The target is a bacterial polymerase beta nucleotidyltransferase domain-containing protein.

Target sequence: MGAVDTAIENRARAAVKVLSRFGAVRAAYLFGSHVEGAPDEWSDIDVAVFMEGIEEWDIHQHVAAMALVMAKVGSDVETHLFPVSSLDNPPRASFAQYILRHGIRIFEQQ

Starting nanobody (VHH), numbered sequentially along the chain: QVQLQESGGGLVQPGGSLRLSCAASGTIITINDYGWYRQAPGKERELVASISPSGRTLYAESVEGRFTISRDNVKNTLYLQMNSLKPEDTAMYYCRDDNYESWGQGTQVTVSS

The predicted pose of the binder on its target:
């Protein structure tokens, strides 16, 4: 697992800041090719964001949040929105657990 | 409420192929991460394949190169194409919305000569 470019981390944190307008972010993780692979200039930036209350969002709120990240940060940033239960008690062998084990934490609420 | 219904399981010989389907309702499958999971008798459930909103995929080492996850956004349906099936692929297969934490009921795949 290689070191992550500071510019990539800063863009991921910018996405977290945009999403914080929609609800409290508990934690966020960077994963994917920038963490585990050999990224190039066209590689997406994958950010897992664990948010309070997301399970109560309707589809319009979800789409609006994702669209605002694209508009403010860039269309090459993909956010993966999870409820806090996936952070606190991820199911064994789940995608959330994979992210928590292999990703880089870039944000944590105090 | 998100509802997920798997289909396409069955009995197949080693080396054969099956395509599993997962029809989703109450959501749009392109907004969340979707996964196929399996559980064999006496074993823990494991992630087999995952597809992101943008279409990027992830596979368990044991199935990489043999299984392909995909979706049809018009039909709101997730697929798992399983090729070169082995007896060790025998399991109940489930689809899951990994962000809303919704499970399907499962479809049985049995690989036996």
């Amino acid at each position: 697992m290689g070191a992550v470019d500071t510019a990539i981390e800063n863009r991921a944190r910018a996405a977290v800041k945009v999403l914080s307008r929609f609800g409290a972010v508990r934690a966020a993780y960077l994963f994917g090719s920038h963490v585990e692979g050999a990224p190039d200039e066209w590689s997406d930036i994958d950010v897992a964001v664990f948010m309070e209350g997301i399970e109560e969002w309707d589809i319009h709120q979800h789409v609006a949040a994702m669209a605002l990240v694209m508009a403010k940060v860039g269309s090459d940033v993909e956010t993966h929105l999870f409820p806090v239960s996936s952070l606190d008690n991820p199911p064994r062998a789940s995608f959330a657990q994979y992210i928590l084990r292999h990703g880089i934490r870039i944000f944590e609420q105090q | 409420q998100v509802q997920l219904q798997e289909s396409g399981g069955g009995l197949v010989q080693p080396g054969g192929s099956l395509r599993l389907s997962c029809a989703a309702s109450g959501t749009i499958i392109t907004i969340n991460d979707y996964g196929w999971y399996r559980q064999a008798p006496g074993k823990e459930r494991e992630l087999v394949a995952s597809i992101s909103p943008s279409g990027r995929t992830l596979y368990a080492e044991s199935v990489e190169g043999r299984f392909t996850i995909s979706r049809d956004n018009v039909k709101n349906t997730l697929y798992l194409q399983m090729n070169s099936l082995k007896p060790e692929d025998t399991a109940m297969y489930y689809c899951r919305d990994d962000n809303y934490e919704s499970w399907g009921q499962g479809t049985q795949v049995t690989v036996s000569s």

All structures and outcomes here are computed predictions, with no binding measurements behind them.

What does Ile31Leu/Asn99Ala do to the nanobody? In CDR1, Ile31 rests against target Ile59 and His62; in CDR3, Asn99 hydrogen-bonds to the backbone of target Leu81 and touches Phe82. The mutant comes out ahead in the prediction and becomes the working design. Leu31 lies against target His62 and Val63, Ala99 only grazes the surface, and binder Tyr100 gains contacts with target Glu55 and the Trp57 backbone. A smaller residue 99 may let CDR3 settle better, though either mutation could be responsible.

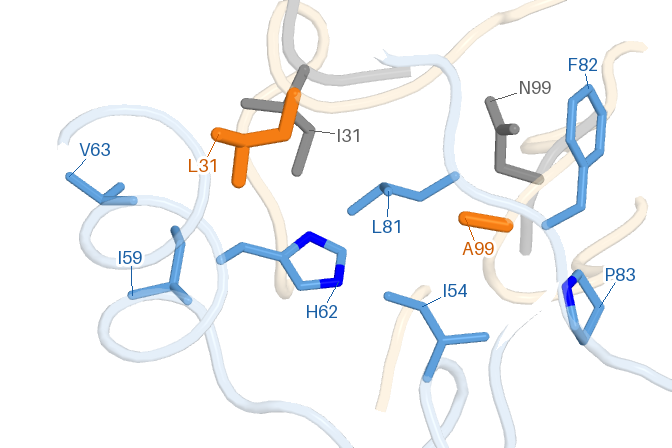
Ile31Leu/Asn99Ala near target Ile59, His62, Val63, Leu81 and Phe82, with old side chains gray, new ones orange and target residues blue. In every panel, a dashed line is a polar contact in that particular model; only those that persist from model to model count as bonds in the text.

How does Ser54Pro fare in CDR2, where serine hydrogen-bonds to target Glu78 through both backbone and side chain? It is expected to be a much weaker binder. No reliable pose emerges, but proline has neither an amide hydrogen nor a hydroxyl, so it probably forfeits those bonds.

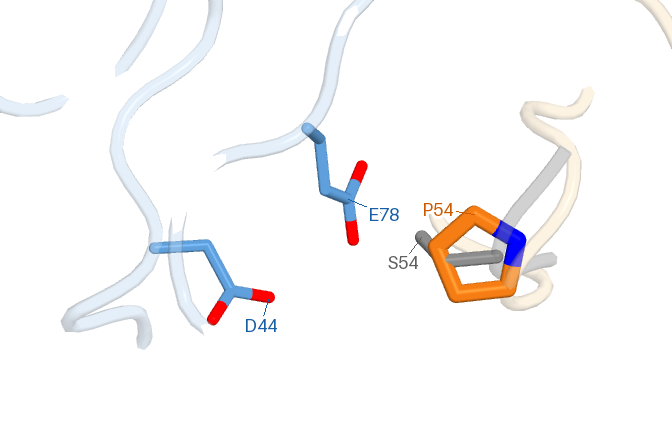
Ser54Pro beside target Asp44 and Glu78.

What about Ser52Lys, at another CDR2 serine that hydrogen-bonds to target Glu78? This mutant comes out far behind in the prediction and cannot be placed with confidence. Although lysine's charge complements glutamate, its length may not suit the site.

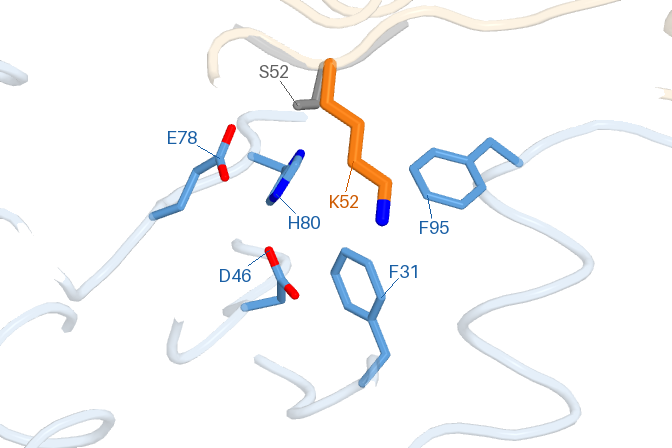
Ser52Lys among target Asp46, Glu78, His80 and Phe95.

What happens with Ser52Asp/Arg96Gln, which replaces the same serine and a CDR3 arginine that skims target Ser86 and Pro91? A much weaker binder is expected. The pose is uncertain; repulsion between Asp52 and target Glu78 is plausible, but Gln96 may also contribute.

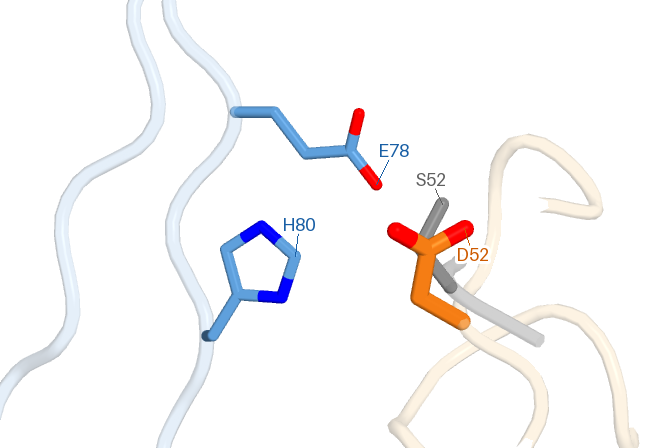
Ser52Asp with target Glu78 and His80.

Where does Arg96Glu/Glu101Phe lead? Binder Arg96 makes only glancing contact, whereas Glu101, also in CDR3, sits against target Pro83 and hydrogen-bonds to Ser85. The prediction puts the pair far behind, without a dependable pose. Phenylalanine cannot keep the side-chain hydrogen bond, and reversing the charge at 96 might disturb the loop.

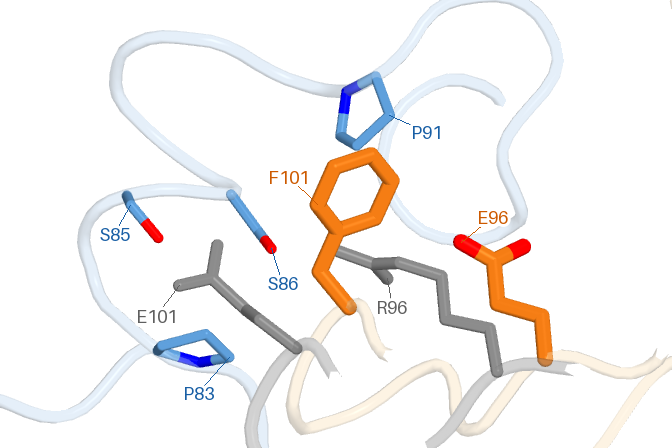
Arg96Glu/Glu101Phe near target Pro83, Ser85, Ser86 and Pro91.

How does Leu31Phe/Ser54Thr compare, given that Leu31 touches target His62 and Val63 and Ser54 bonds to target Glu78? It is expected to be a weaker binder. Both new residues keep those interactions, while Phe31 also reaches target Ile59 and Thr54 presses against Glu78. The contacts do not explain the decline.

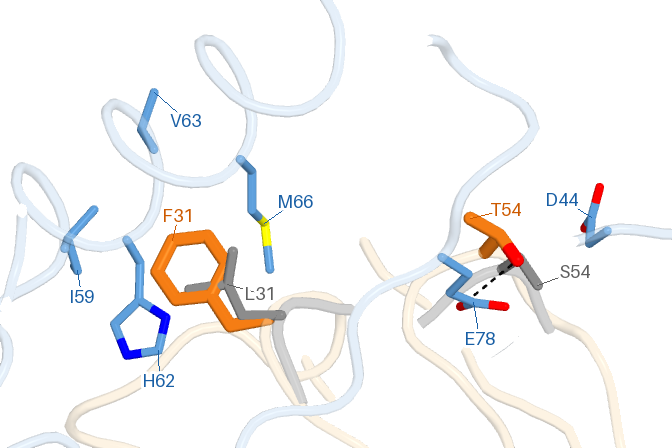
Leu31Phe/Ser54Thr with target Ile59, His62, Val63 and Glu78.

What follows from Leu31Tyr/Asp33Pro? Besides that leucine, it replaces a CDR1 aspartate that hydrogen-bonds to target His80 and lies against Phe95. The mutant comes out behind in the prediction. Tyr31 meets target Ile59 and Val63, Pro33 meets target Phe82, and the pose shifts, breaking the links from binder Ser52 to target Glu78 and from binder Glu44 to target Arg92. The aspartate may help hold the binder in register, though the tyrosine could also drive the shift.

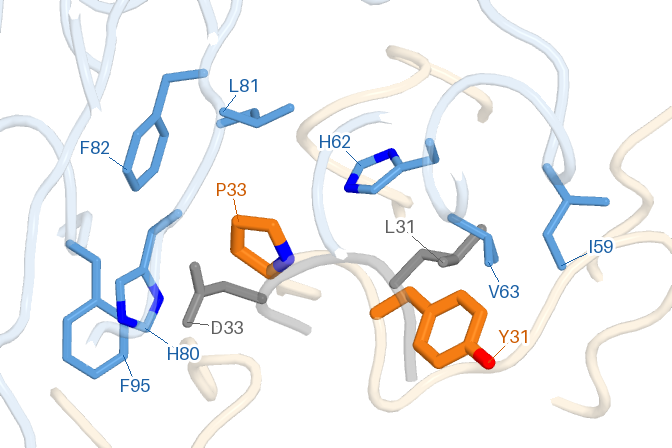
Leu31Tyr/Asp33Pro among target Ile59, Val63, His80, Phe82 and Phe95.

What is the effect of Leu31Ala/Ser52Gly, which trims the side chains facing target His62, Val63 and Glu78? The expected result is a weaker binder. Ala31 retains target His62 but loses Val63, Gly52 hardly reaches target Glu78, and binder Arg56 loses its salt bridge to that glutamate. Reduced hydrophobic contact and the missing hydroxyl are both likely costs.

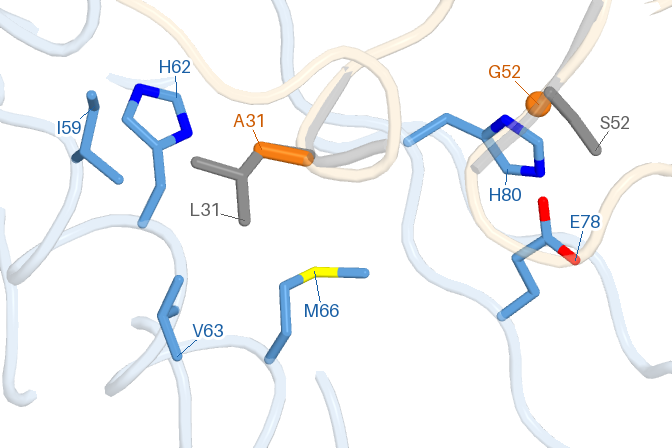
Leu31Ala/Ser52Gly near target His62, Val63, Glu78 and His80.

And Ser54Arg/Arg56Lys? Both positions face an acidic patch, with Ser54 bonded to target Glu78 and Arg56 salt-bridged to target Asp44, Asp46 and Glu78. This mutant is expected to be a stronger binder, and both mutations join the working design. Arg54 keeps its backbone bond to target Glu78, adding a salt bridge to Asp44 and hydrogen bonds to the backbone of target Ser75 and Val77. Lys56 preserves the existing salt bridges. Another long, positive side chain probably suits this patch, although neither mutation is tested alone.

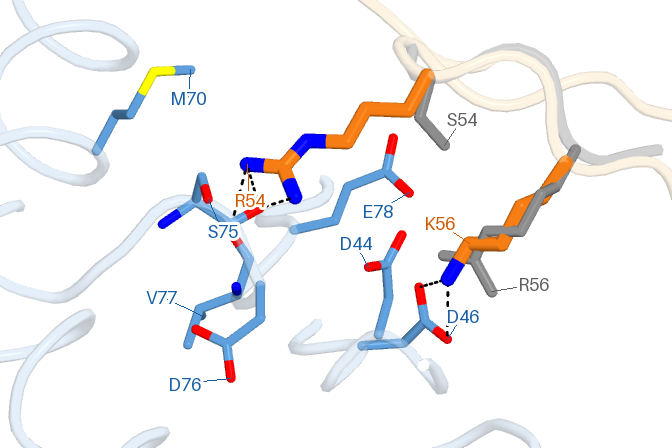
Ser54Arg/Arg56Lys with target Asp44, Asp46, Ser75, Val77 and Glu78.

How does Ser52Lys/Arg54Tyr turn out? Both outgoing residues bond to target Glu78, and the arginine also engages Asp44, Ser75 and Val77. The mutant falls far behind in the prediction, with no trustworthy pose. Lys52 does similar damage alone, so little can be concluded about the tyrosine.

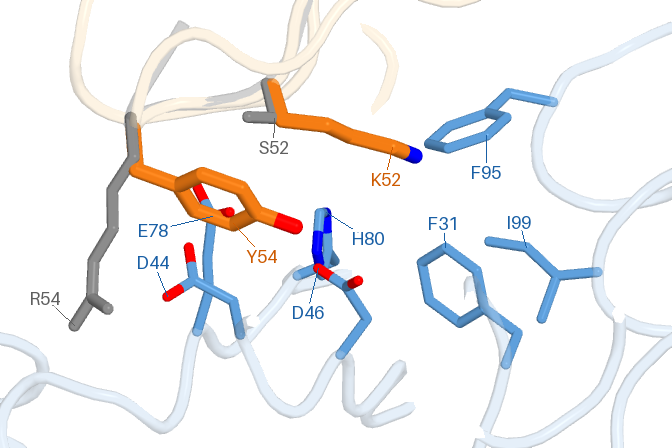
Ser52Lys/Arg54Tyr laid onto the working design's pose, near target Asp44, Asp46, Glu78 and His80.

What comes of Asn32Ala/Asp98Ile? Asn32 in CDR1 hydrogen-bonds to target His62, and Asp98 in CDR3 leans on target Phe82. The pair is expected to give a much weaker binder, and its placement is unresolved. Losing the hydrogen bond or forcing a branched side chain into CDR3 could be the cause.

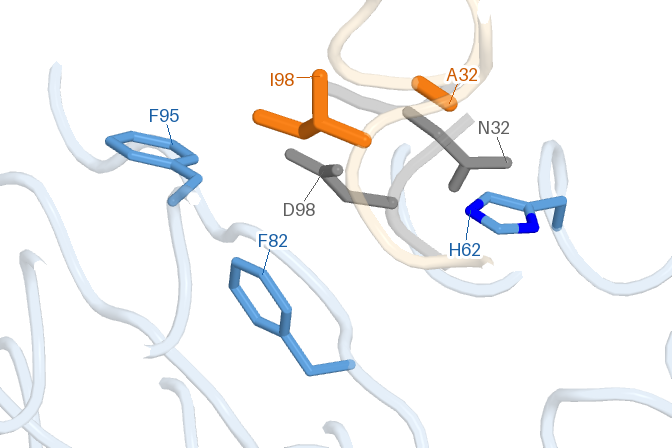
Asn32Ala/Asp98Ile beside target His62, Phe82 and Phe95.

What does Ser52Asp/Arg54Lys do to the CDR2 contacts with target Glu78, Asp44, Ser75 and Val77? In the prediction it comes out far behind. Asp52 touches target Phe95 instead of bonding to Glu78. Lys54 pairs with target Asp46 but lacks arginine's hydrogen bonds, and binder Lys56 loses its bridges to target Asp44 and Glu78. The polar network appears to unravel, perhaps because of the added acid, the lost guanidinium group, or both.

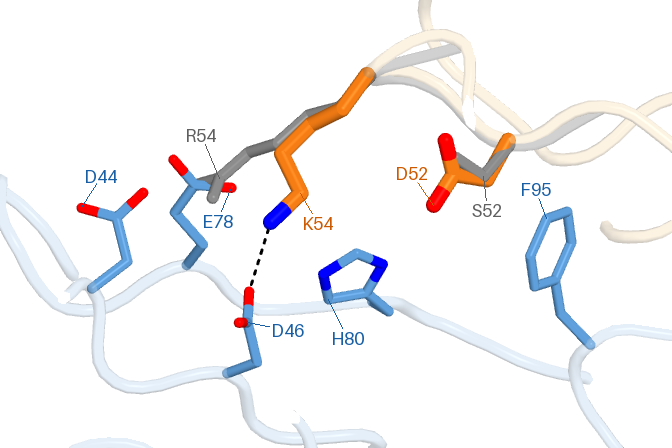
Ser52Asp/Arg54Lys near target Asp44, Asp46, Glu78 and Phe95, with the old binder laid onto the new pose.

How does Asp98Glu fare, lengthening the side chain beside target Phe82 by one methylene? It comes out ahead in the prediction and enters the working design. Glu98 contacts both Phe82 and Phe95 of the target. The extra reach seems to outweigh losing the contacts of binder Lys56 with target Glu78 and binder Leu58 with target Phe95.

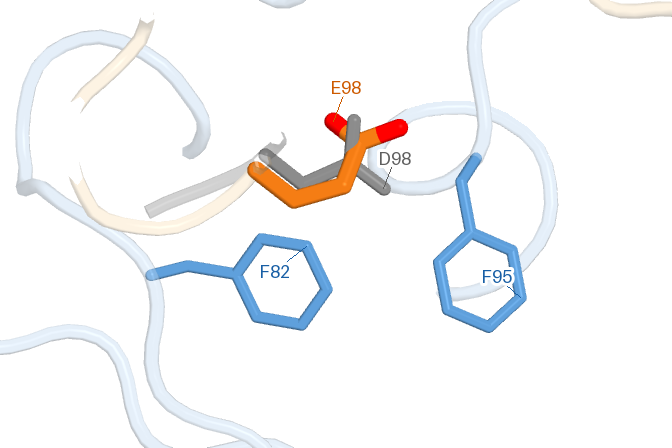
Asp98Glu with target Phe82 and Phe95.

What about Asp33Glu/Arg54Tyr? Asp33 bonds to target His80 and touches Phe95, while Arg54 spans target Asp44, Ser75, Val77 and Glu78. A much weaker binder is expected. Glu33 lies against target Phe82 and Phe95 without the His80 bond, and Tyr54 bonds to target Thr79. Binder Tyr37, Leu47 and Ser52 all lose hydrogen bonds, suggesting that the new contacts come at the expense of the wider fit.

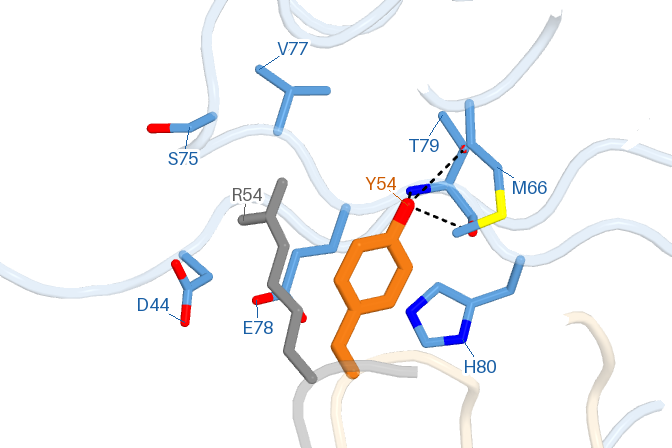
Arg54Tyr among target Asp44, Met66, Glu78, Thr79 and His80.

What happens with Thr30Ser, at a CDR1 position with no lasting target contact? It comes out about level in the prediction and is not kept. Ser30 likewise stays clear of the target, which probably explains the tie, although binder Glu44 gains some contact with target Arg92.

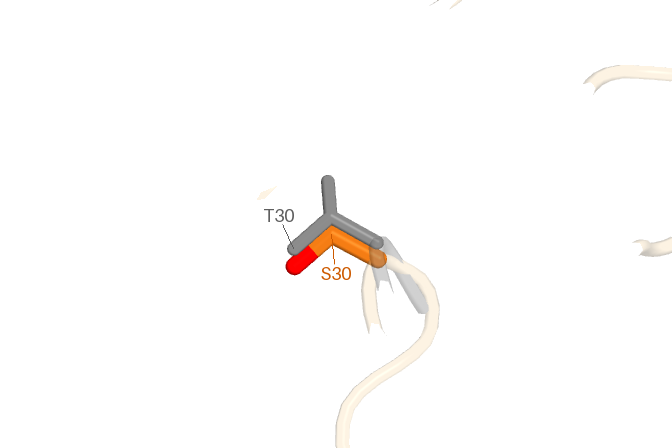
Thr30Ser, with no target residue close enough to draw.

Where does Pro53Lys/Arg54His lead? Pro53 in CDR2 only brushes target Glu78, Thr79 and His80, while Arg54 engages the acidic patch and nearby backbone. The prediction places this mutant far behind. Lys53 bonds to the backbone of target Thr79 and His54 to target Glu78, but binder Tyr37 and Ser52 lose their hydrogen bonds. Proline may be shaping the loop, and histidine probably cannot match arginine's reach.

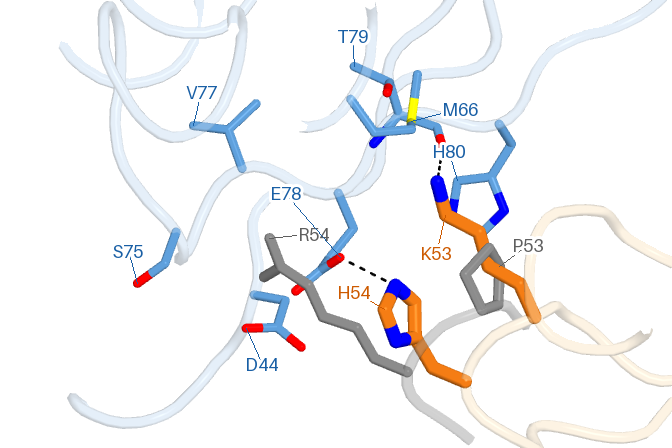
Pro53Lys/Arg54His near target Asp44, Glu78, Thr79 and His80.

How does Asn32Ser/Tyr100Arg compare? Both outgoing residues hydrogen-bond to target His62, and the CDR3 tyrosine also contacts target Glu55 and the Trp57 backbone. The mutant is expected to be a stronger binder and becomes the working design. Arg100 bonds to target His62 and the backbone of Ile54, Glu55 and Trp57. Ser32 scarcely meets His62, but the backbone of binder Leu31 now bonds to it. Arginine's ability to donate hydrogen bonds to carbonyls is a likely benefit, though Ser32 may share the credit.

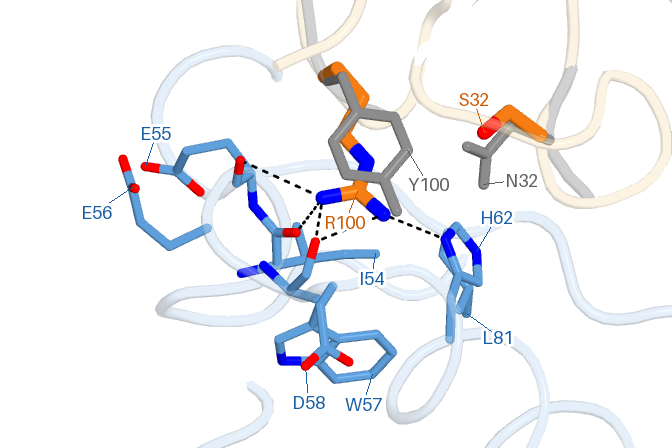
Asn32Ser/Tyr100Arg with target Ile54, Glu55, Trp57 and His62.

The best design overall carries Ile31Leu/Asn32Ser/Ser54Arg/Arg56Lys/Asp98Glu/Asn99Ala/Tyr100Arg and is expected to be a much stronger binder than the starting nanobody.

Final sequence: QVQLQESGGGLVQPGGSLRLSCAASGTIITLSDYGWYRQAPGKERELVASISPRGKTLYAESVEGRFTISRDNVKNTLYLQMNSLKPEDTAMYYCRDEARESWGQGTQVTVSS

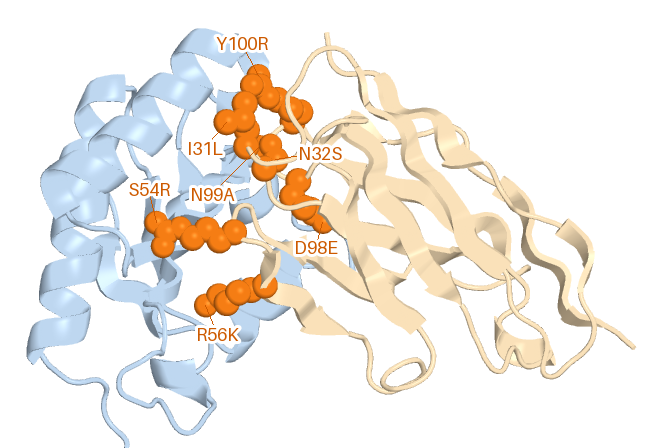
The final complex, with the target pale blue, the binder pale orange and side chains that differ from the start as orange spheres.

Against this target, the predictions favor a CDR2 that hydrogen-bonds to target Glu78 through Ser52 and the backbone of residue 54, retains Pro53, and presents positive Arg54 and Lys56 to the acidic patch and adjacent backbone. In CDR1 they favor a medium aliphatic residue, Leu31, against target His62 and Val63, and the short Asp33 at target His80. In CDR3 they favor Glu98 reaching target Phe82 and Phe95, a small Ala99, Arg100 bonding to the target backbone around Glu55, and Glu101 beside target Ser85 and Ser86. The favored designs also keep framework Tyr37 and Leu47 bonded to the backbone of target Phe95 and Ala93, respectively.

The predictions argue most directly against lysine at binder position 52 and proline at 54. From paired mutations, where blame is less certain, they also disfavor aspartate or glycine at 52, aromatic residues or alanine at 31, isoleucine at 98, and replacing Asp33, Arg54 or Arg96. Above all, they favor new contacts that leave the existing hydrogen bonds to target Glu78 and His80 intact.